Side-chain changes in a nanobody against a Bacteroidota RNA-binding protein

The target is an RNA-binding protein from Bacteroidota, or possibly one domain of it: MAQYSLGAAIQEFLKSSRIRGDIQALQIEQVWAQLMGKTIAKYTERIHIINGTLFITTNVAPLKQELLYQKETIKLRVNEALGKKEIKEVVIQ

The starting nanobody, numbered sequentially and not by an antibody scheme, is: QLQLVESGGGLVQAGGSMRLSCAASRNVFAYHMGWHRQAPGKQRELVAKILFGDTDYADSVKGRFTISRDNTKNTVYLQMNSLKVEDTAVYYCAARYLLADKEYWGQGTQVTVSS

Co-folded model of the target and the binder:
Amino acid sequence: MAQYSLGAAIQEFLKSSRIRGDIQALQIEQVWAQLMGKTIAKYTERIHIINGTLFITTNVAPLKQELLYQKETIKLRVNEALGKKEIKEVVIQ
Amino acid sequence: QLQLVESGGGLVQAGGSMRLSCAASRNVFAYHMGWHRQAPGKQRELVAKILFGDTDYADSVKGRFTISRDNTKNTVYLQMNSLKVEDTAVYYCAARYLLADKEYWGQGTQVTVSS
């Protein structure tokens, strides 16, 4: 039986985890554009998920305030579009 | 509660111009604002929409109609040029907040284009 290096196994795990993270980042950007439309997606500087928290960044102050008001609606609709209850919290930056 | 009141409709000759106004009872910056129309015997159709600075139009009115907004007056406009008899309809202003499902509608203003 060939023995696998522990370091090689760790590197393969890290690569696989990073690839899954990249795919998830692309998915959330597409979901966001479908939910909010191209205009709101255009004015969203960054959107990403870290440990069940959806981070949304915008430099448009009125949009930020309105997104803050809608945090629970955003959580529900994003989870619905993802097909699972992945998002536990929404943070507007 | 958001209230929308349309004005500016009336009778106009084909080839003429008209501007509709939609006065909102509050700031509508974070609302999808739109103009719809319903001709006799037809279903209501979207004519133009605006959110922030981005606009979109039905193919039948592109190049002739322009939607715009003055946020300081909480008012949305529809400039209609090169009017045709088939543009005759009741025109409605509509608003929907960001991700909400609720739509707010005005009572409409009649536009009649005579040949």

All structures and binding outcomes here come from computation, not experiment.

1. For Phe29Ile/Phe52His, predicted binding deteriorates sharply relative to the starting nanobody, which is the first reference. In that design, Phe29 of CDR1 rests against target Val60 and Pro62, and Phe52 of CDR2 against target Tyr43 and Leu63. The variant cannot be placed reliably on the target. A smaller side chain at 29 and a more polar ring at 52 may both cover these largely nonpolar surfaces less well, but their effects cannot be separated. Neither change is kept.

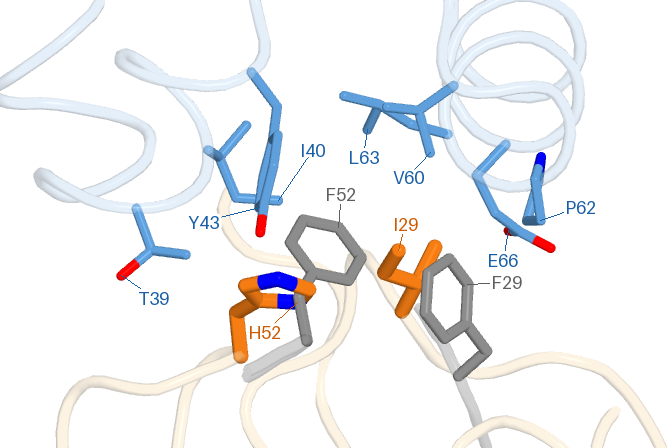
Phe29Ile and Phe52His near target Tyr43, Val60, Pro62 and Leu63, with old side chains gray, new ones orange and target residues blue. These views use one predicted model apiece and draw its polar contacts as dashes; the description keeps to bonds found in a majority of the models.

2. Given Asp54Glu/Asp101Gly, the variant is expected to fall short of the reference in binding. Asp54 of CDR2 lies against target Thr39, hydrogen-bonds to it and forms a salt bridge with target Lys42, whereas Asp101 of CDR3 only grazes target Arg77. No dependable arrangement emerges for the variant. Glutamate keeps the charge, so its extra length may spoil the geometry, although glycine could also loosen CDR3. The reference stands.

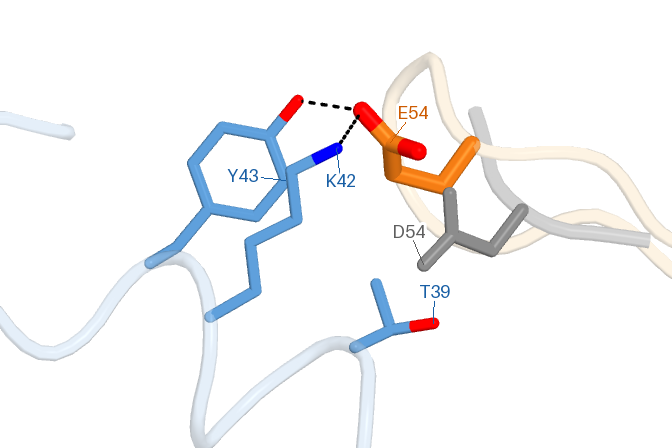
Asp54Glu beside target Thr39, Lys42 and Tyr43.

3. Consider Ala30Tyr/Asp101Thr, which leaves predicted binding about where it was. In CDR1, Ala30 brushes target Glu66, while the tyrosine leans on target Pro62; Thr101 finds no lasting partner. Elsewhere, the backbone of binder Thr55 gains a hydrogen bond to target Lys38, and binder Leu98 and Leu99 reach target Pro62 and Ile40, respectively. However, binder Phe29 leaves target Pro62 and binder Phe52 leaves target Leu63. Gains and losses appear to cancel, and the changes are not adopted.

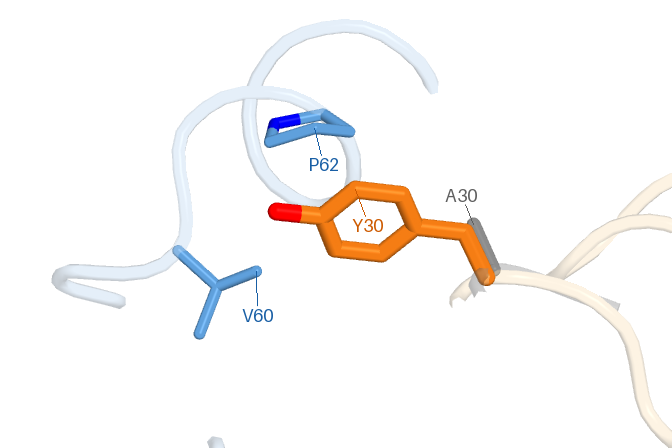
Ala30Tyr near target Val60 and Pro62, with the old binder overlaid on the new pose.

4. Think of Tyr97His as a predicted downgrade to binding. Tyr97 of CDR3 lies against target Glu66 and hydrogen-bonds to it, but with histidine the binder's placement becomes uncertain. The shorter side chain probably cannot supply the same reach and contact surface. Tyrosine stays.

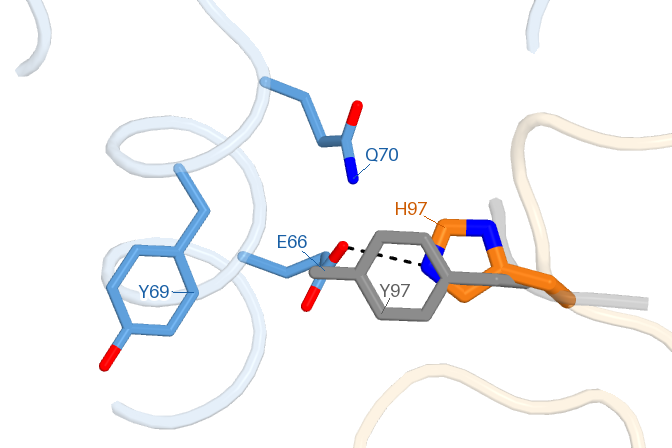
Tyr97His beside target Glu66, Tyr69 and Gln70.

5. Met33Val can be called a winner for modelled binding. Neither methionine nor valine at this CDR1 position keeps a steady hold on the target, so direct contacts do not explain the gain. An indirect effect on how the loops sit is possible. The variant with Val33 becomes the reference.

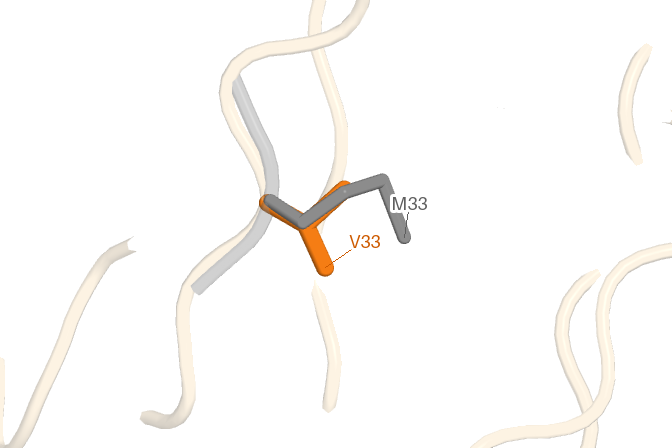
Met33Val, with the old binder overlaid on the new pose and no target residue near enough to draw.

6. For the Asp54Asn variant, the interface is predicted to bind far worse. Asparagine is nearly the size of aspartate and can still form hydrogen bonds, but it has no charge to pair with target Lys42. The variant has no well-defined position on the target. Because this change comes alone, it suggests that the charge at binder position 54, beside target Thr39 and Lys42, is an important anchor. Asp54 is retained.

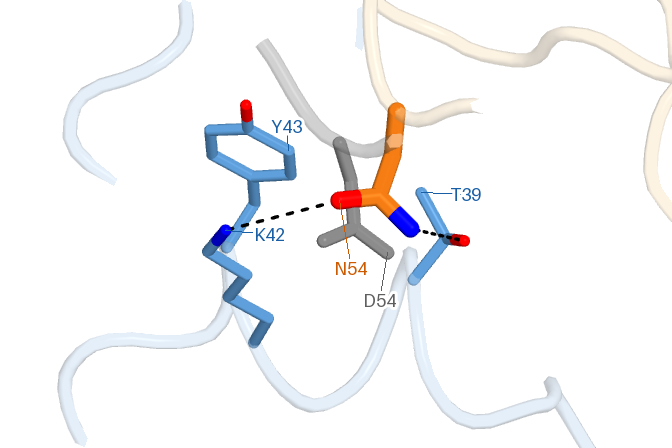
Asp54Asn beside target Thr39, Lys42 and Tyr43.

7. With Ala30Ser/Leu99Ile, computed binding deteriorates relative to the reference. There, binder Ala30 now touches target Pro62, and Leu99 of CDR3 meets target Met36, Glu66 and Gln70. Serine contacts target Glu66 instead, while isoleucine keeps target Met36 and trades the others for target Thr73. Either the added polarity at 30 or the branching nearer the backbone at 99 could be responsible, and both changes are dropped.

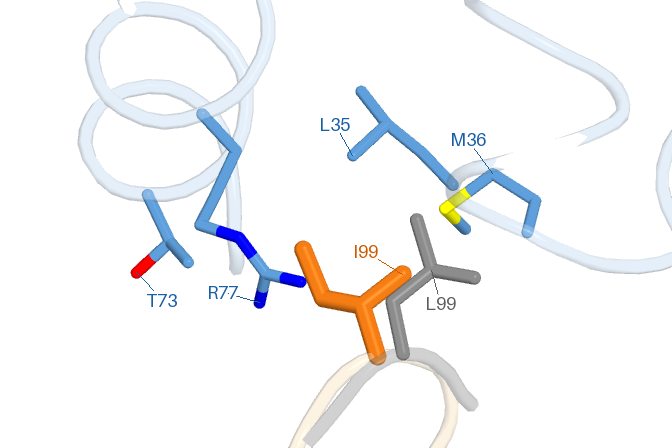
Leu99Ile near target Leu35, Met36, Thr73 and Arg77, with the old binder overlaid on the new pose.

8. Given Phe52Ile/Tyr97Arg, the variant is expected to surpass the reference in binding by a wide margin. Binder Phe52 touches target Tyr43 and Val60 in the reference, whereas isoleucine fits against target Tyr43 and Leu63. Binder Tyr97 by now merely rests on target Glu66; arginine forms a salt bridge with it and lies along target Tyr69. Binder Ala30 also gains contact with target Glu66, while binder Leu98 leaves that residue, meets target Met36 and makes a backbone hydrogen bond to target Gln70. A long cationic side chain plausibly suits the acid and aromatic ring on this helical face, though the pair of changes shares the credit. Both are carried forward with Val33.

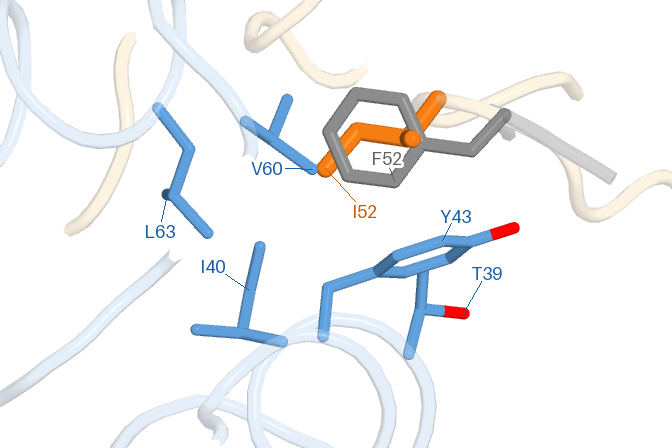
Phe52Ile among target Thr39, Ile40, Tyr43, Val60 and Leu63.

9. Consider Tyr31Gly/Leu99Gly, which greatly worsens predicted binding. Tyr31 of CDR1 lies against target Glu66, and binder Leu99 now nestles among target Leu35, Met36, Gln70, Thr73 and Ile74, bridging helical surfaces. With both side chains removed, no credible complex is obtained. Lost packing and more flexible loops are likely causes, and the reference is unchanged.

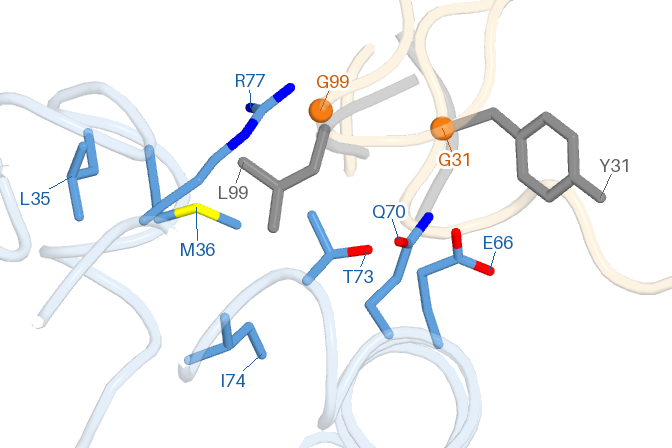
Tyr31Gly and Leu99Gly near target Leu35, Met36, Glu66, Gln70, Thr73 and Ile74.

10. Think of Arg97Tyr/Leu98Thr as a large downgrade to modelled binding. Tyrosine touches target Glu66 and Gln70 but cannot replace the salt bridge. Threonine keeps target Met36 while losing target Ile40 and the backbone hydrogen bond to target Gln70. Binder Ala30, Ile52 and Leu99 also part from target Pro62, Leu63 and Gln70, respectively. A new salt bridge from binder Arg26 to target Glu66, and contact between binder Ile52 and target Thr39, apparently do not compensate. The variant is set aside.

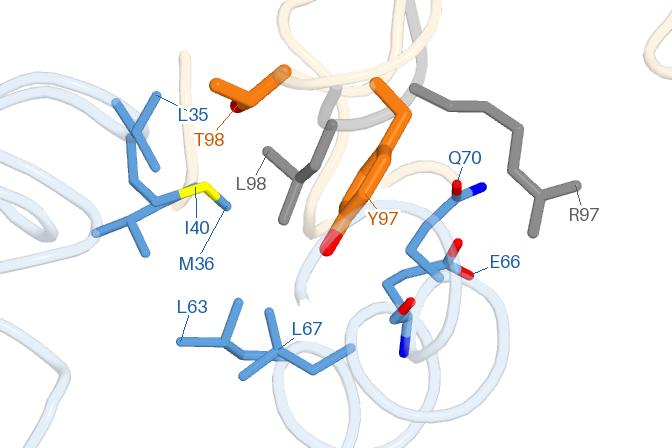
Arg97Tyr and Leu98Thr near target Met36, Ile40, Glu66 and Gln70.

11. Ala30Phe/Ile52Phe counts as a heavy loser for predicted binding. Phe30 touches the same target residues as alanine: Pro62, Leu63 and Glu66. Position 52, however, shifts from target Tyr43 and Leu63 to target Thr39 and Ile40. Binder Phe29 loses target Val60 and Pro62, and binder Leu51 loses target Thr39, although binder Asp54 gains a hydrogen bond to that threonine's backbone. The rings may together displace their neighbors, even though variant 3 tolerates aromatics at both sites in an earlier setting. Ala30 and Ile52 remain.

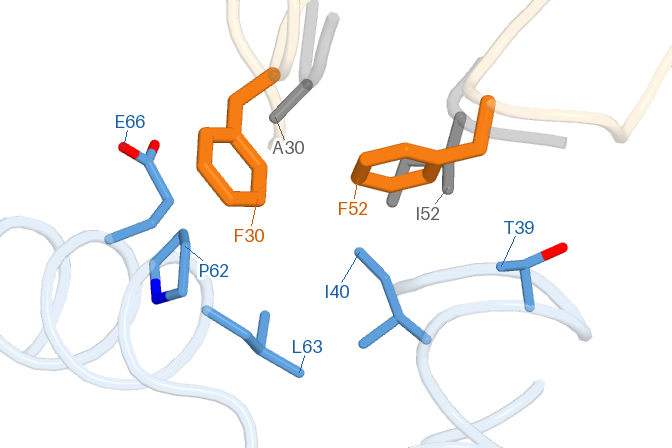
Ala30Phe and Ile52Phe near target Thr39, Ile40, Pro62, Leu63 and Glu66, with the old binder overlaid on the new pose.

12. For the Arg97Thr variant, the interface is computed to bind far worse. The short, neutral threonine only skims target Gln70, giving up the salt bridge to target Glu66 and the contact with target Tyr69. Binder Leu98 picks up target Glu66 but loses its backbone hydrogen bond to target Gln70. This isolated change suggests that arginine both pairs with the acid and helps position the adjacent backbone. Arg97 is kept.

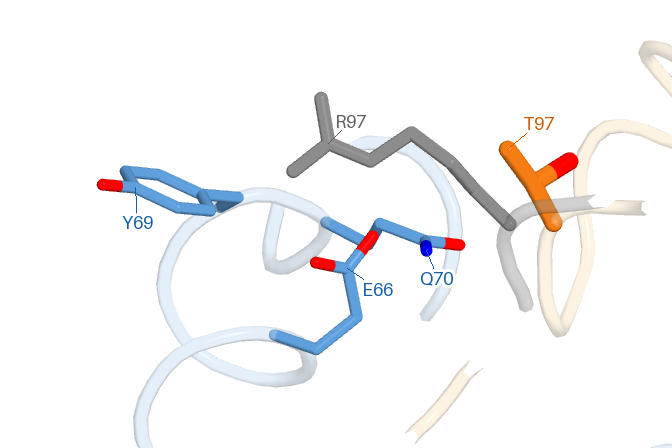
Arg97Thr beside target Glu66, Tyr69 and Gln70.

13. With Ile52Val/Leu99Ile, predicted binding deteriorates relative to the reference. Valine, a carbon smaller, still meets target Tyr43 but no longer reaches target Leu63. Ile99 keeps all of leucine's partners, yet binder Leu98 loses its hydrogen bond to target Gln70 while gaining contact with target Glu66, and binder Ala30 leaves target Pro62. Shape seems to matter even among similar nonpolar residues, though neither change can be blamed alone. Both are discarded.

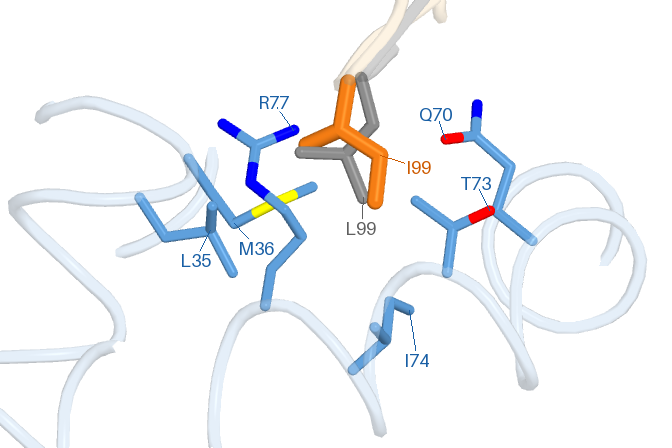
Leu99Ile among target Leu35, Met36, Gln70, Thr73 and Ile74.

14. Given Phe29Leu/Gly53Asp, the variant is expected roughly to equal the reference in binding. Leu29 holds target Pro62 but not Val60, and binder Ile52 slips off target Leu63. At position 53 of CDR2, aspartate, like glycine, only brushes target Tyr43. These sites appear to allow some variation, but the reference stays as it is.

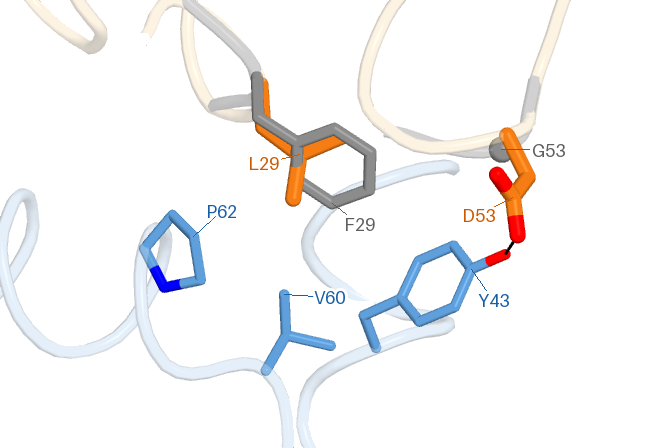
Phe29Leu and Gly53Asp near target Tyr43, Val60 and Pro62.

15. Consider Gly53Lys/Arg97Thr, which is predicted to worsen binding. Lys53 remains at the fringe of target Tyr43. Thr97 again forfeits target Glu66 and Tyr69, binder Leu98 again loses its hydrogen bond to target Gln70, and binder Ile52 exchanges target Leu63 for Thr39. Variant 12 points to the missing arginine as the likely cause, though the contacts do not clearly explain the milder loss here. Neither change is adopted.

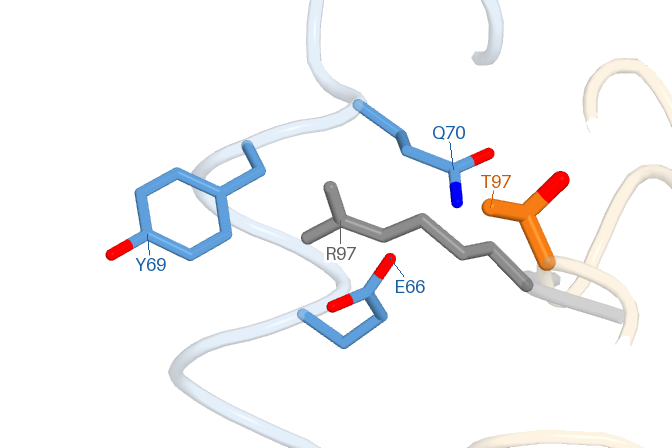
Arg97Thr near target Glu66, Tyr69 and Gln70.

16. Think of Leu51Pro/Arg97Tyr as a severe downgrade to expected binding. Leu51 of CDR2 covers target Thr39 and Ile40 in the reference, and the variant cannot be positioned with any certainty. Proline offers less reach and may distort the backbone, while tyrosine removes the charge facing target Glu66. Their separate costs are unknown, and the reference holds.

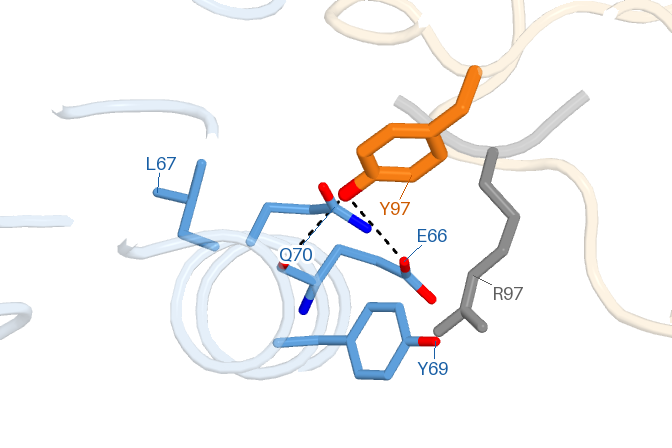
Arg97Tyr beside target Glu66, Leu67, Tyr69 and Gln70.

17. Tyr31Trp/Ala100Glu can be called a winner for predicted binding. Tryptophan preserves tyrosine's contact with target Glu66 and adds a hydrogen bond, presumably through its ring NH. In CDR3, Ala100 has no consistent partner, whereas glutamate hydrogen-bonds to target Gln70. Arg26 of CDR1 also gains a salt bridge with target Glu66. Fuller pairing of these polar target residues probably explains the gain, although neither change is tested alone. Both enter the reference.

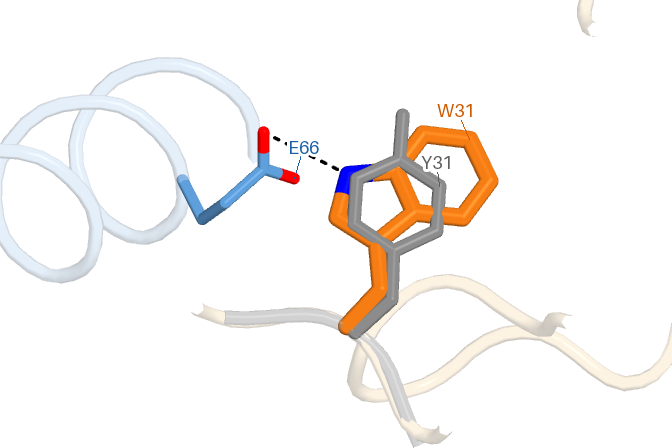
Tyr31Trp beside target Glu66.

18. For the Leu98Ala variant, the interface is modelled to bind worse. Alanine keeps the backbone hydrogen bond to target Gln70 but cannot reach target Met36 or Ile40. Binder Glu100 loses its own bond to target Gln70, while binder Leu99 gains target Ile74. The leucine side chain thus seems to contribute nonpolar packing beyond what its backbone provides, and it is retained.

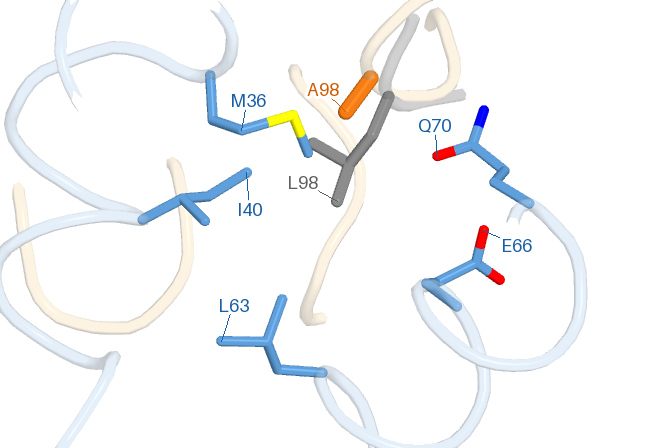
Leu98Ala near target Met36, Ile40, Leu63, Glu66 and Gln70.

The best design is variant 17, which carries Tyr31Trp/Met33Val/Phe52Ile/Tyr97Arg/Ala100Glu. Its interface is modelled with confidence, and it is predicted to bind far better than the starting nanobody.

Its sequence is: QLQLVESGGGLVQAGGSMRLSCAASRNVFAWHVGWHRQAPGKQRELVAKILIGDTDYADSVKGRFTISRDNTKNTVYLQMNSLKVEDTAVYYCAARRLLEDKEYWGQGTQVTVSS

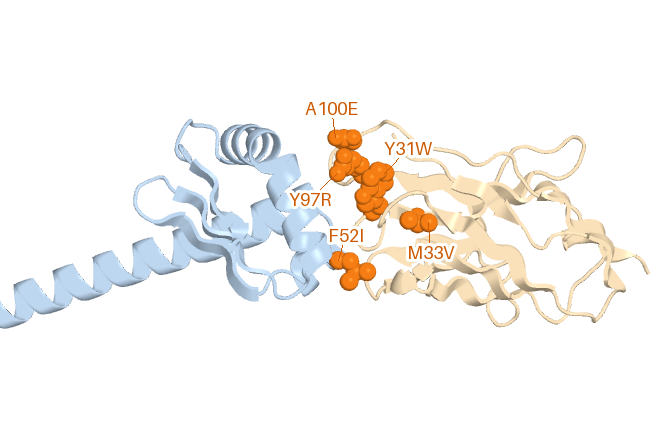
The whole final complex, with the target pale blue, the binder pale orange and side chains that differ from the start as orange spheres.

Against this target, the predictions favor charged anchors combined with closely fitted nonpolar side chains. Binder Asp54 pairs with target Lys42 and hydrogen-bonds to target Thr39, while binder Arg97 pairs with target Glu66 and lies along target Tyr69. Leucines at binder positions 51, 98 and 99 cover the helical surface around target Leu35, Met36, Ile40 and Thr73. Binder Ile52 fits target Tyr43 and Leu63, and a nonpolar residue at 29 with a small alanine at 30 covers the region around target Pro62. Further polar contacts run from binder Arg26 and Trp31 to target Glu66, and from binder Glu100 to target Gln70. Valine is favored over methionine at 33 despite making no steady contact.

The predictions most directly disfavor neutralizing binder position 54, putting a short, neutral residue at 97, or trimming Leu98 to alanine. With less certainty, because the changes come in pairs, they also discourage glutamate at 54, proline at 51, glycine at 31 or 99, isoleucine at 99, histidine or valine at 52, and phenylalanine at both 30 and 52.